# Designing a minibinder for aromatic-L-amino-acid decarboxylase from Onchocercidae

Target sequence: MVDLAKNFEAFIQEDQLLELFVPRTLGMVCFRLKDSTNEMNEELNRRINEDRRIHLVASVVHGIYFIRFAVCSTLTTYEDIKQAHSIIHNFAKDIRRDAKKILK

Starting binder: SLKAKKVRKILKEFKKDLKKAYKNDDEKGYKKAFKSAKKKILKKFPNIKSIKGLDIGLSSVQVAAVSILQGIGGAKKKLKKAEDRLVDFIEN

All structures and binding effects here are computed estimates that only experiments could confirm.

## V63→N

Binder V63, in helix 3, rests against target F21 and I64. What happens with a polar asparagine here?

Prediction: The design comes out far behind its parent, the starting binder. N63 hydrogen-bonds to target E19 but leaves both nonpolar partners. The new bond probably cannot repay the lost hydrophobic packing.

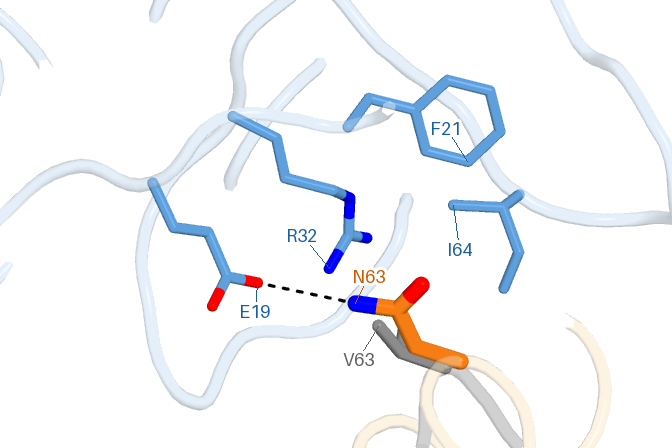
V63→N near target E19, F21 and I64, with the old side chain gray, the new one orange and target residues blue. Each close-up shows one of several predicted models, with close polar atoms joined by dashes; some don't hold up in repeat predictions, and the text doesn't count them.

## Y30→F + V66→F

Binder Y30, in helix 2, hydrogen-bonds to target H62 and lies against H62 and G63. V66, in helix 3, also touches that histidine. How do phenylalanines fare at both positions?

Prediction: The pair falls far behind. F30, lacking the hydroxyl, keeps only its packing on target H62, while F66 reaches F21, V22, H62 and I64. The lost hydrogen bond or the added bulk could be responsible.

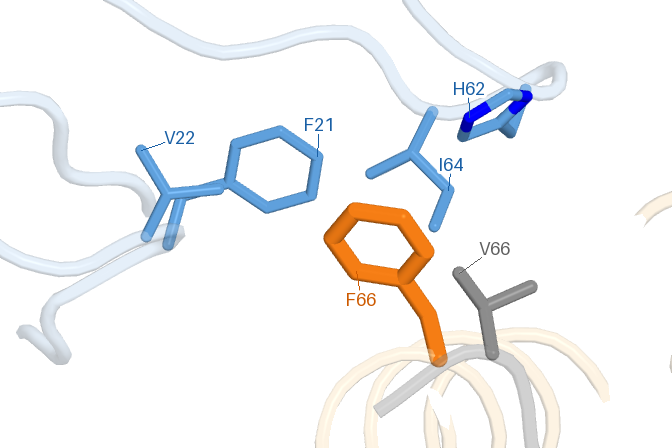
V66→F among target F21, V22, H62 and I64.

## Q62→E

Binder Q62, in helix 3, hydrogen-bonds to the backbone of target H62 and leans on I64. Can an acid replace the amide?

Prediction: This design ends up far behind, with no reliably modelled binding arrangement. Glutamate is similar in shape but is charged and lacks the amide's hydrogen-bond donor, which the target backbone may need.

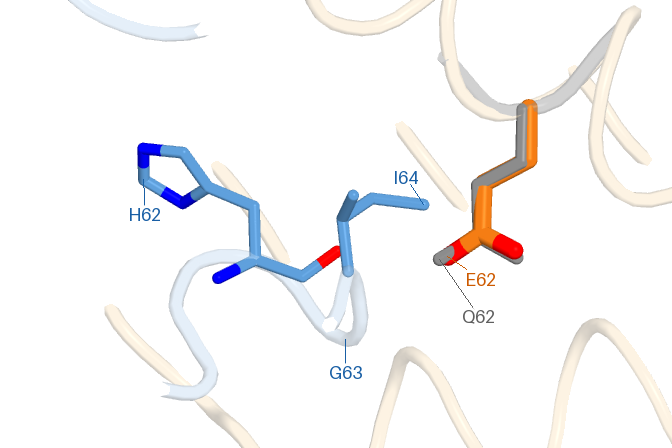
Q62→E overlaid on the parent's pose, beside target H62, G63 and I64.

## Y30→D + V66→I

Binder Y30 bonds to target H62 and covers G63, while V66 touches H62. What do aspartate and isoleucine do in their places?

Prediction: The design comes out behind. I66 adds contact with target F21, but D30 retains only packing against H62. Losing tyrosine's bond and reach may outweigh the addition, though the substitutions are not tested separately.

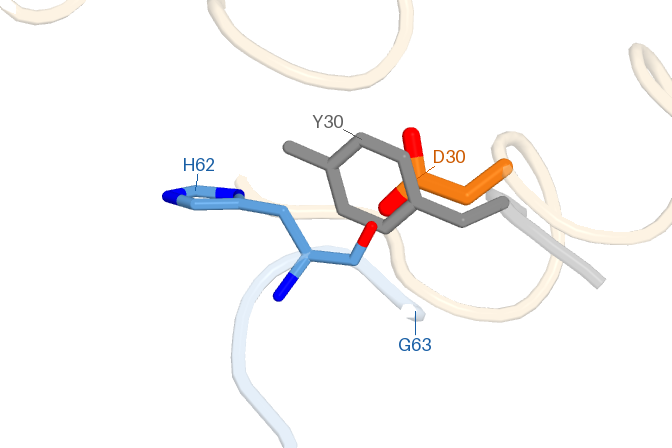
Y30→D beside target H62 and G63.

## S59→Y

Binder S59, in helix 3, touches target T37. How does a large aromatic side chain compare?

Prediction: Tyrosine comes out ahead, and this design becomes the parent. Y59 packs against target T37, N38 and I64 and hydrogen-bonds to N38, while binder I56 picks up target S36. The ring likely covers surface that serine cannot reach.

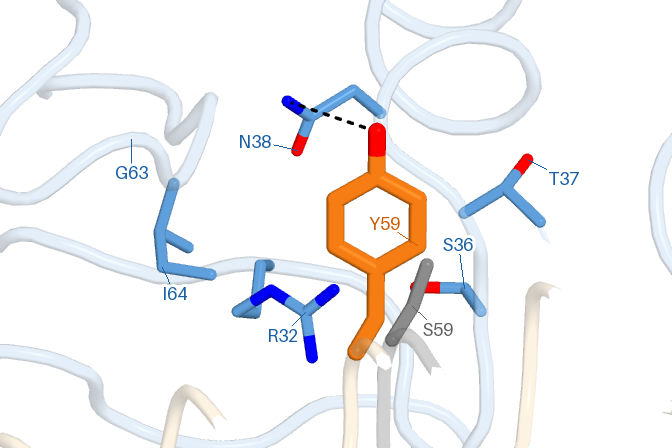
S59→Y near target T37, N38 and I64.

## S60→N

In the current parent, binder S60 in helix 3 only grazes target D35. What does asparagine change?

Prediction: The design moves ahead, so N60 is carried forward with Y59. It hydrogen-bonds to target D35, plausibly because the longer side chain brings a donor within comfortable reach of the carboxylate.

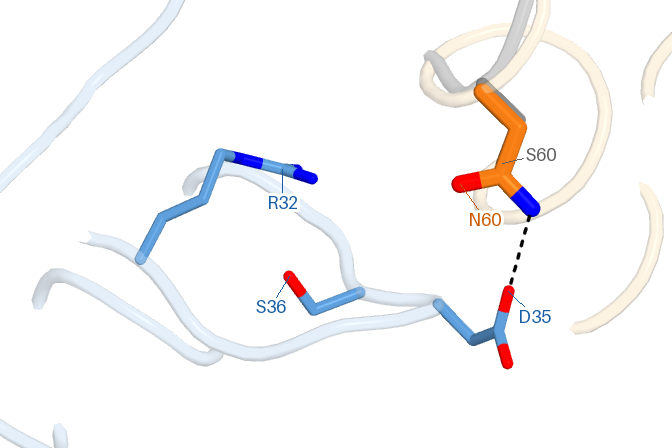
S60→N near target R32, D35 and S36.

## K52→Y

Binder K52, in helix 3, now lies against target M40. What follows from exchanging its charged chain for tyrosine?

Prediction: The two come out about level, and the parent keeps K52. Y52 meets A99 and L103 on a target helix but leaves M40, so it may simply trade one nonpolar contact area for another.

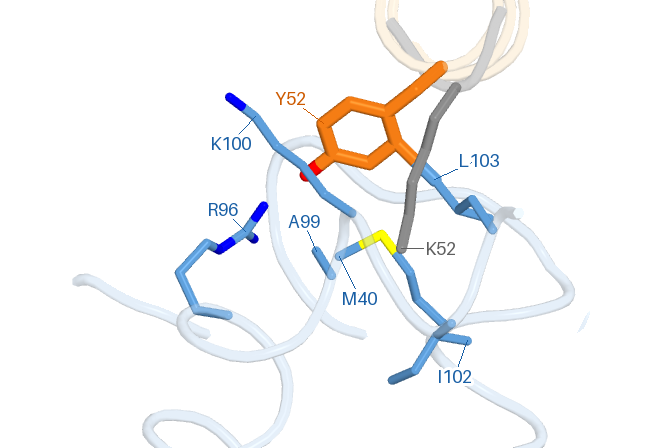
K52→Y near target M40, A99, I102 and L103.

## K78→T + R85→Y

In binder helix 4, K78 forms a salt bridge with target E19, and R85 forms one with target D35. How do uncharged replacements perform?

Prediction: Together they put the design behind. Neither T78 nor Y85 holds a lasting contact with the target. Charge pairing appears useful here, although the share of each bridge is unknown.

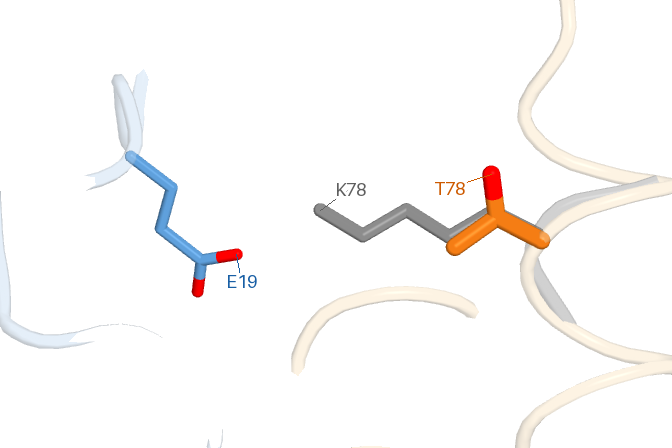
K78→T beside target E19.

## K52→F + Y59→K

Binder K52 touches target M40, while Y59 lies against T37, N38 and I64 and bonds to N38. What if phenylalanine takes position 52 and lysine position 59?

Prediction: This combination comes out ahead and becomes the parent, retaining N60. F52 nestles against target M40, A99, I102 and L103, and K59 hydrogen-bonds to the backbone of target G63. Binder V63 loses touch with target F21. A ring without a hydroxyl may suit the hydrophobic patch, but the lysine could equally contribute to the gain.

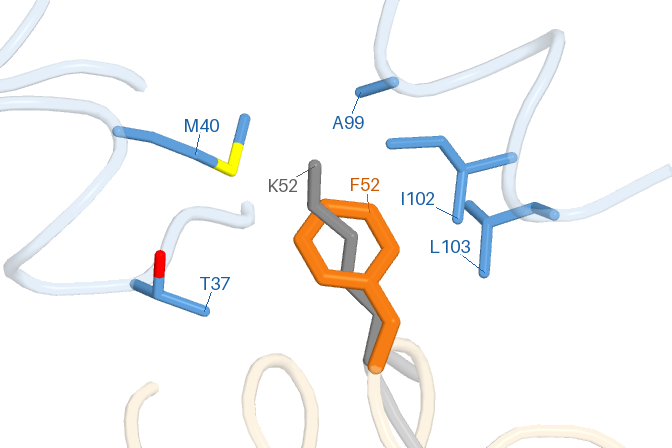
K52→F against target M40, A99, I102 and L103.

## V63→P

Binder V63 now touches only target I64. What does proline do at this point in helix 3?

Prediction: Proline leaves the design far behind. P63 still meets target I64, but binder Q70 loses target H62. Proline lacks a backbone NH and may distort the helix, shifting residues farther along it.

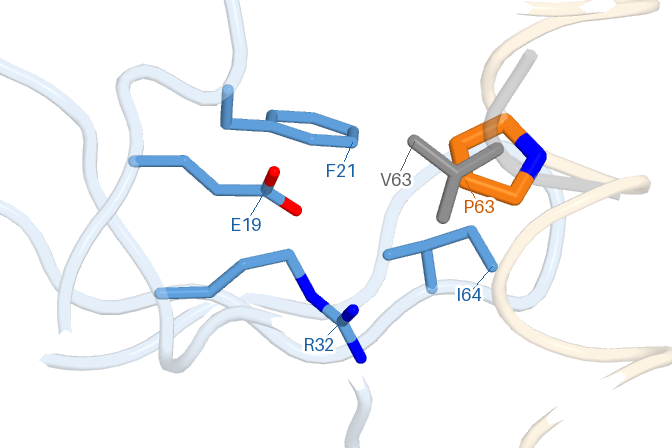
V63→P near target F21 and I64.

## F52→E + K59→S

Binder F52 covers target M40, A99, I102 and L103, and K59 bonds to the G63 backbone. How do glutamate and serine compare?

Prediction: They land far behind the parent. E52 merely brushes target M40 and A99, S59 hardly reaches S36 and T37, and binder E27 loses its packing against target V61 and H62. An acid is probably ill suited to the hydrophobic patch, and serine seems too short for lysine's bond. Either could drive the decline.

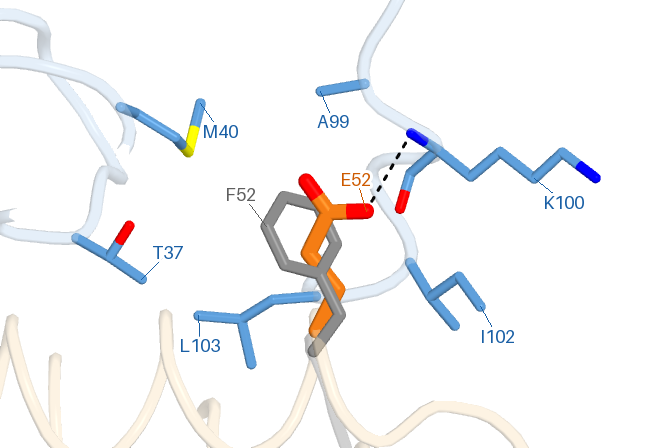
F52→E near target M40, A99, I102 and L103.

## I56→S

Binder I56, in helix 3, sits against target D35, S36 and M40. What is the effect of a small polar residue?

Prediction: The design drops far behind. S56 touches only target S36. Binder V63 regains target F21, but F52 loses target I102 and K78 loses its bridge to E19. Removing isoleucine's bulk may let the binder settle differently.

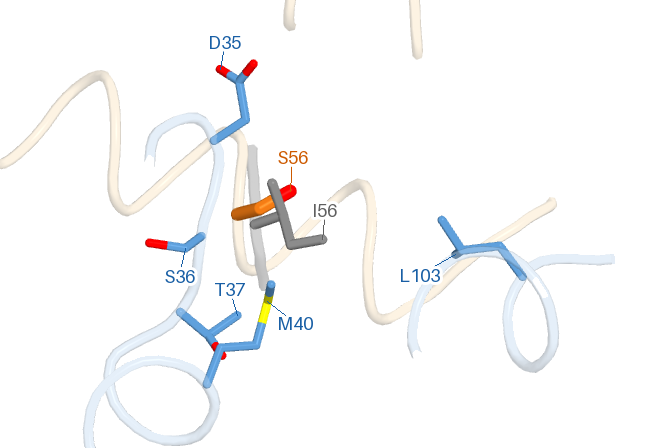
I56→S near target D35, S36 and M40.

## I56→L

Leucine has the same atoms as binder I56 but branches farther from the backbone. How does it fare against target D35, S36 and M40?

Prediction: Leucine also comes out far behind. L56 keeps target D35 and S36 but exchanges M40 for T37, while binder V66 gains target I64. Both serine and leucine lose M40, suggesting that this site needs isoleucine's shape as well as its hydrophobicity.

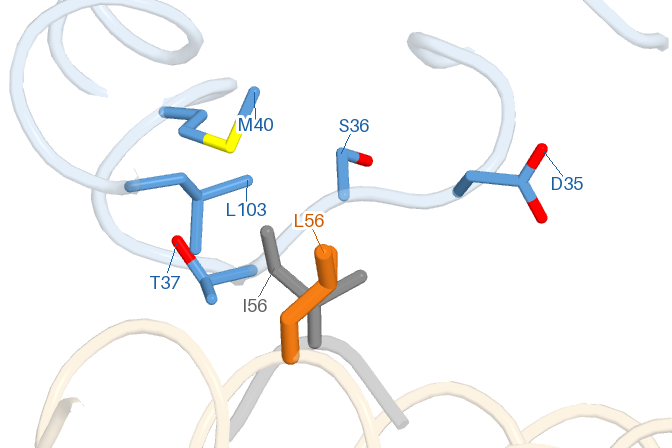
I56→L near target D35, S36, T37 and M40.

## Y30→I

In this parent, binder Y30 lies against target H62 and G63. Can a branched aliphatic side chain do the same job?

Prediction: Isoleucine puts the design far behind, and its placement on the target is uncertain. Every replacement of Y30 so far has accompanied a decline, and this one stands alone. Tyrosine's flat ring and polar tip may together suit this loop.

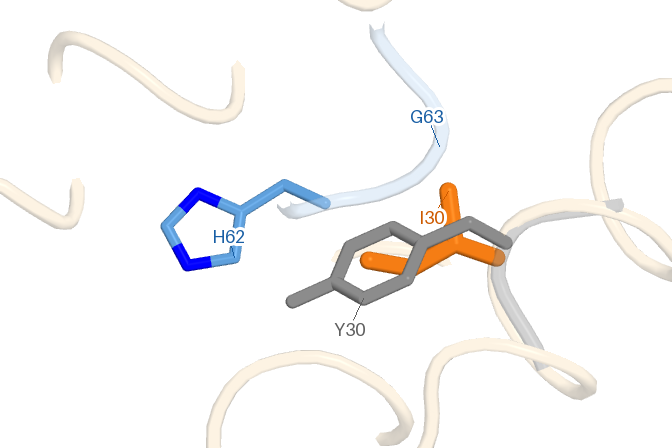
Y30→I overlaid on the parent's pose, beside target H62 and G63.

## E27→W + Y30→N

Binder E27, in helix 2, touches target V61 and H62 and hydrogen-bonds to the backbone of H62 and G63. Y30 rests on the same loop. What happens with tryptophan and asparagine?

Prediction: Far behind is where this pair ends up, with no dependable model of the complex. Tryptophan cannot accept hydrogen bonds as glutamate does, and asparagine lacks tyrosine's ring, so either may loosen the predicted hold on the loop.

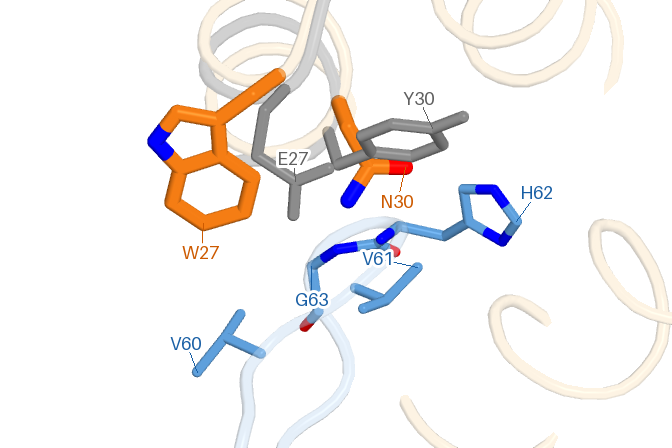
E27→W + Y30→N overlaid on the parent's pose, near target V61, H62 and G63.

## E27→Y

Binder E27 bonds to the backbone of target H62 and G63. With Y30 left in place, how does tyrosine serve at position 27?

Prediction: The design comes out far behind, again without a trustworthy binding arrangement. Replacing E27 is thus costly on its own. Its carboxylate probably accepts bonds from the loop's backbone in a way that bulky aromatics cannot.

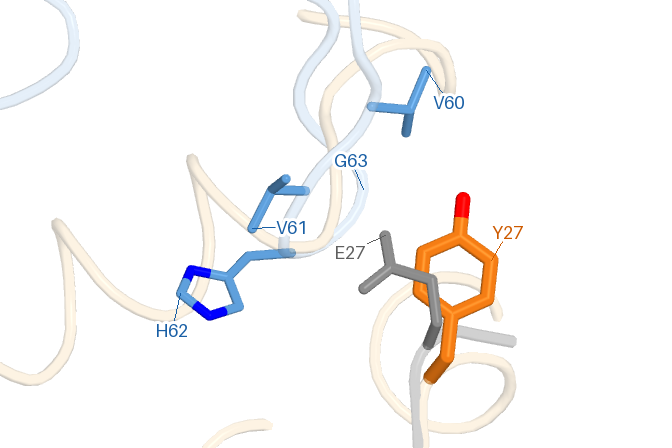
E27→Y overlaid on the parent's pose, near target V61, H62 and G63.

## What the predictions favor

The best design carries K52→F + S59→K + S60→N. It comes out far ahead of the starting binder in the prediction, with a confidently modelled interface.

Final sequence: SLKAKKVRKILKEFKKDLKKAYKNDDEKGYKKAFKSAKKKILKKFPNIKSIFGLDIGLKNVQVAAVSILQGIGGAKKKLKKAEDRLVDFIEN

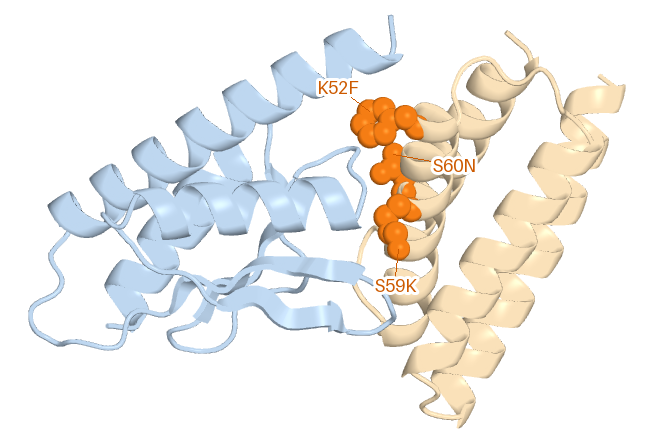
The final complex, with the target pale blue, the binder pale orange and the substituted side chains as orange spheres.

The predictions favor a close fit around the target's H62–G63 loop. Binder E27 and Q62 hydrogen-bond to its backbone and Y30 packs against it, and replacing any of them alone is very costly. Binder Y22, V66 and Q70 also surround target H62. At binder position 59, tyrosine bonding to target N38 beats serine, while the best design uses lysine to reach the G63 backbone.

Nonpolar surfaces call for well-matched hydrophobic side chains. Binder F52 covers target M40, A99, I102 and L103, although its benefit is seen only together with K59. Binder I56 meets target M40, and V63 meets target I64.

The target's acids favor donors and positive charges: binder N60 and R85 for D35, and K78 for E19.

The predictions argue against polar replacements at binder positions 56 and 63, proline at 63, aromatics at 27, and removing both salt bridges. Even conservative substitutions such as I56→L and Q62→E fare badly, so exact shape and hydrogen-bonding ability appear to matter as much as general chemical similarity.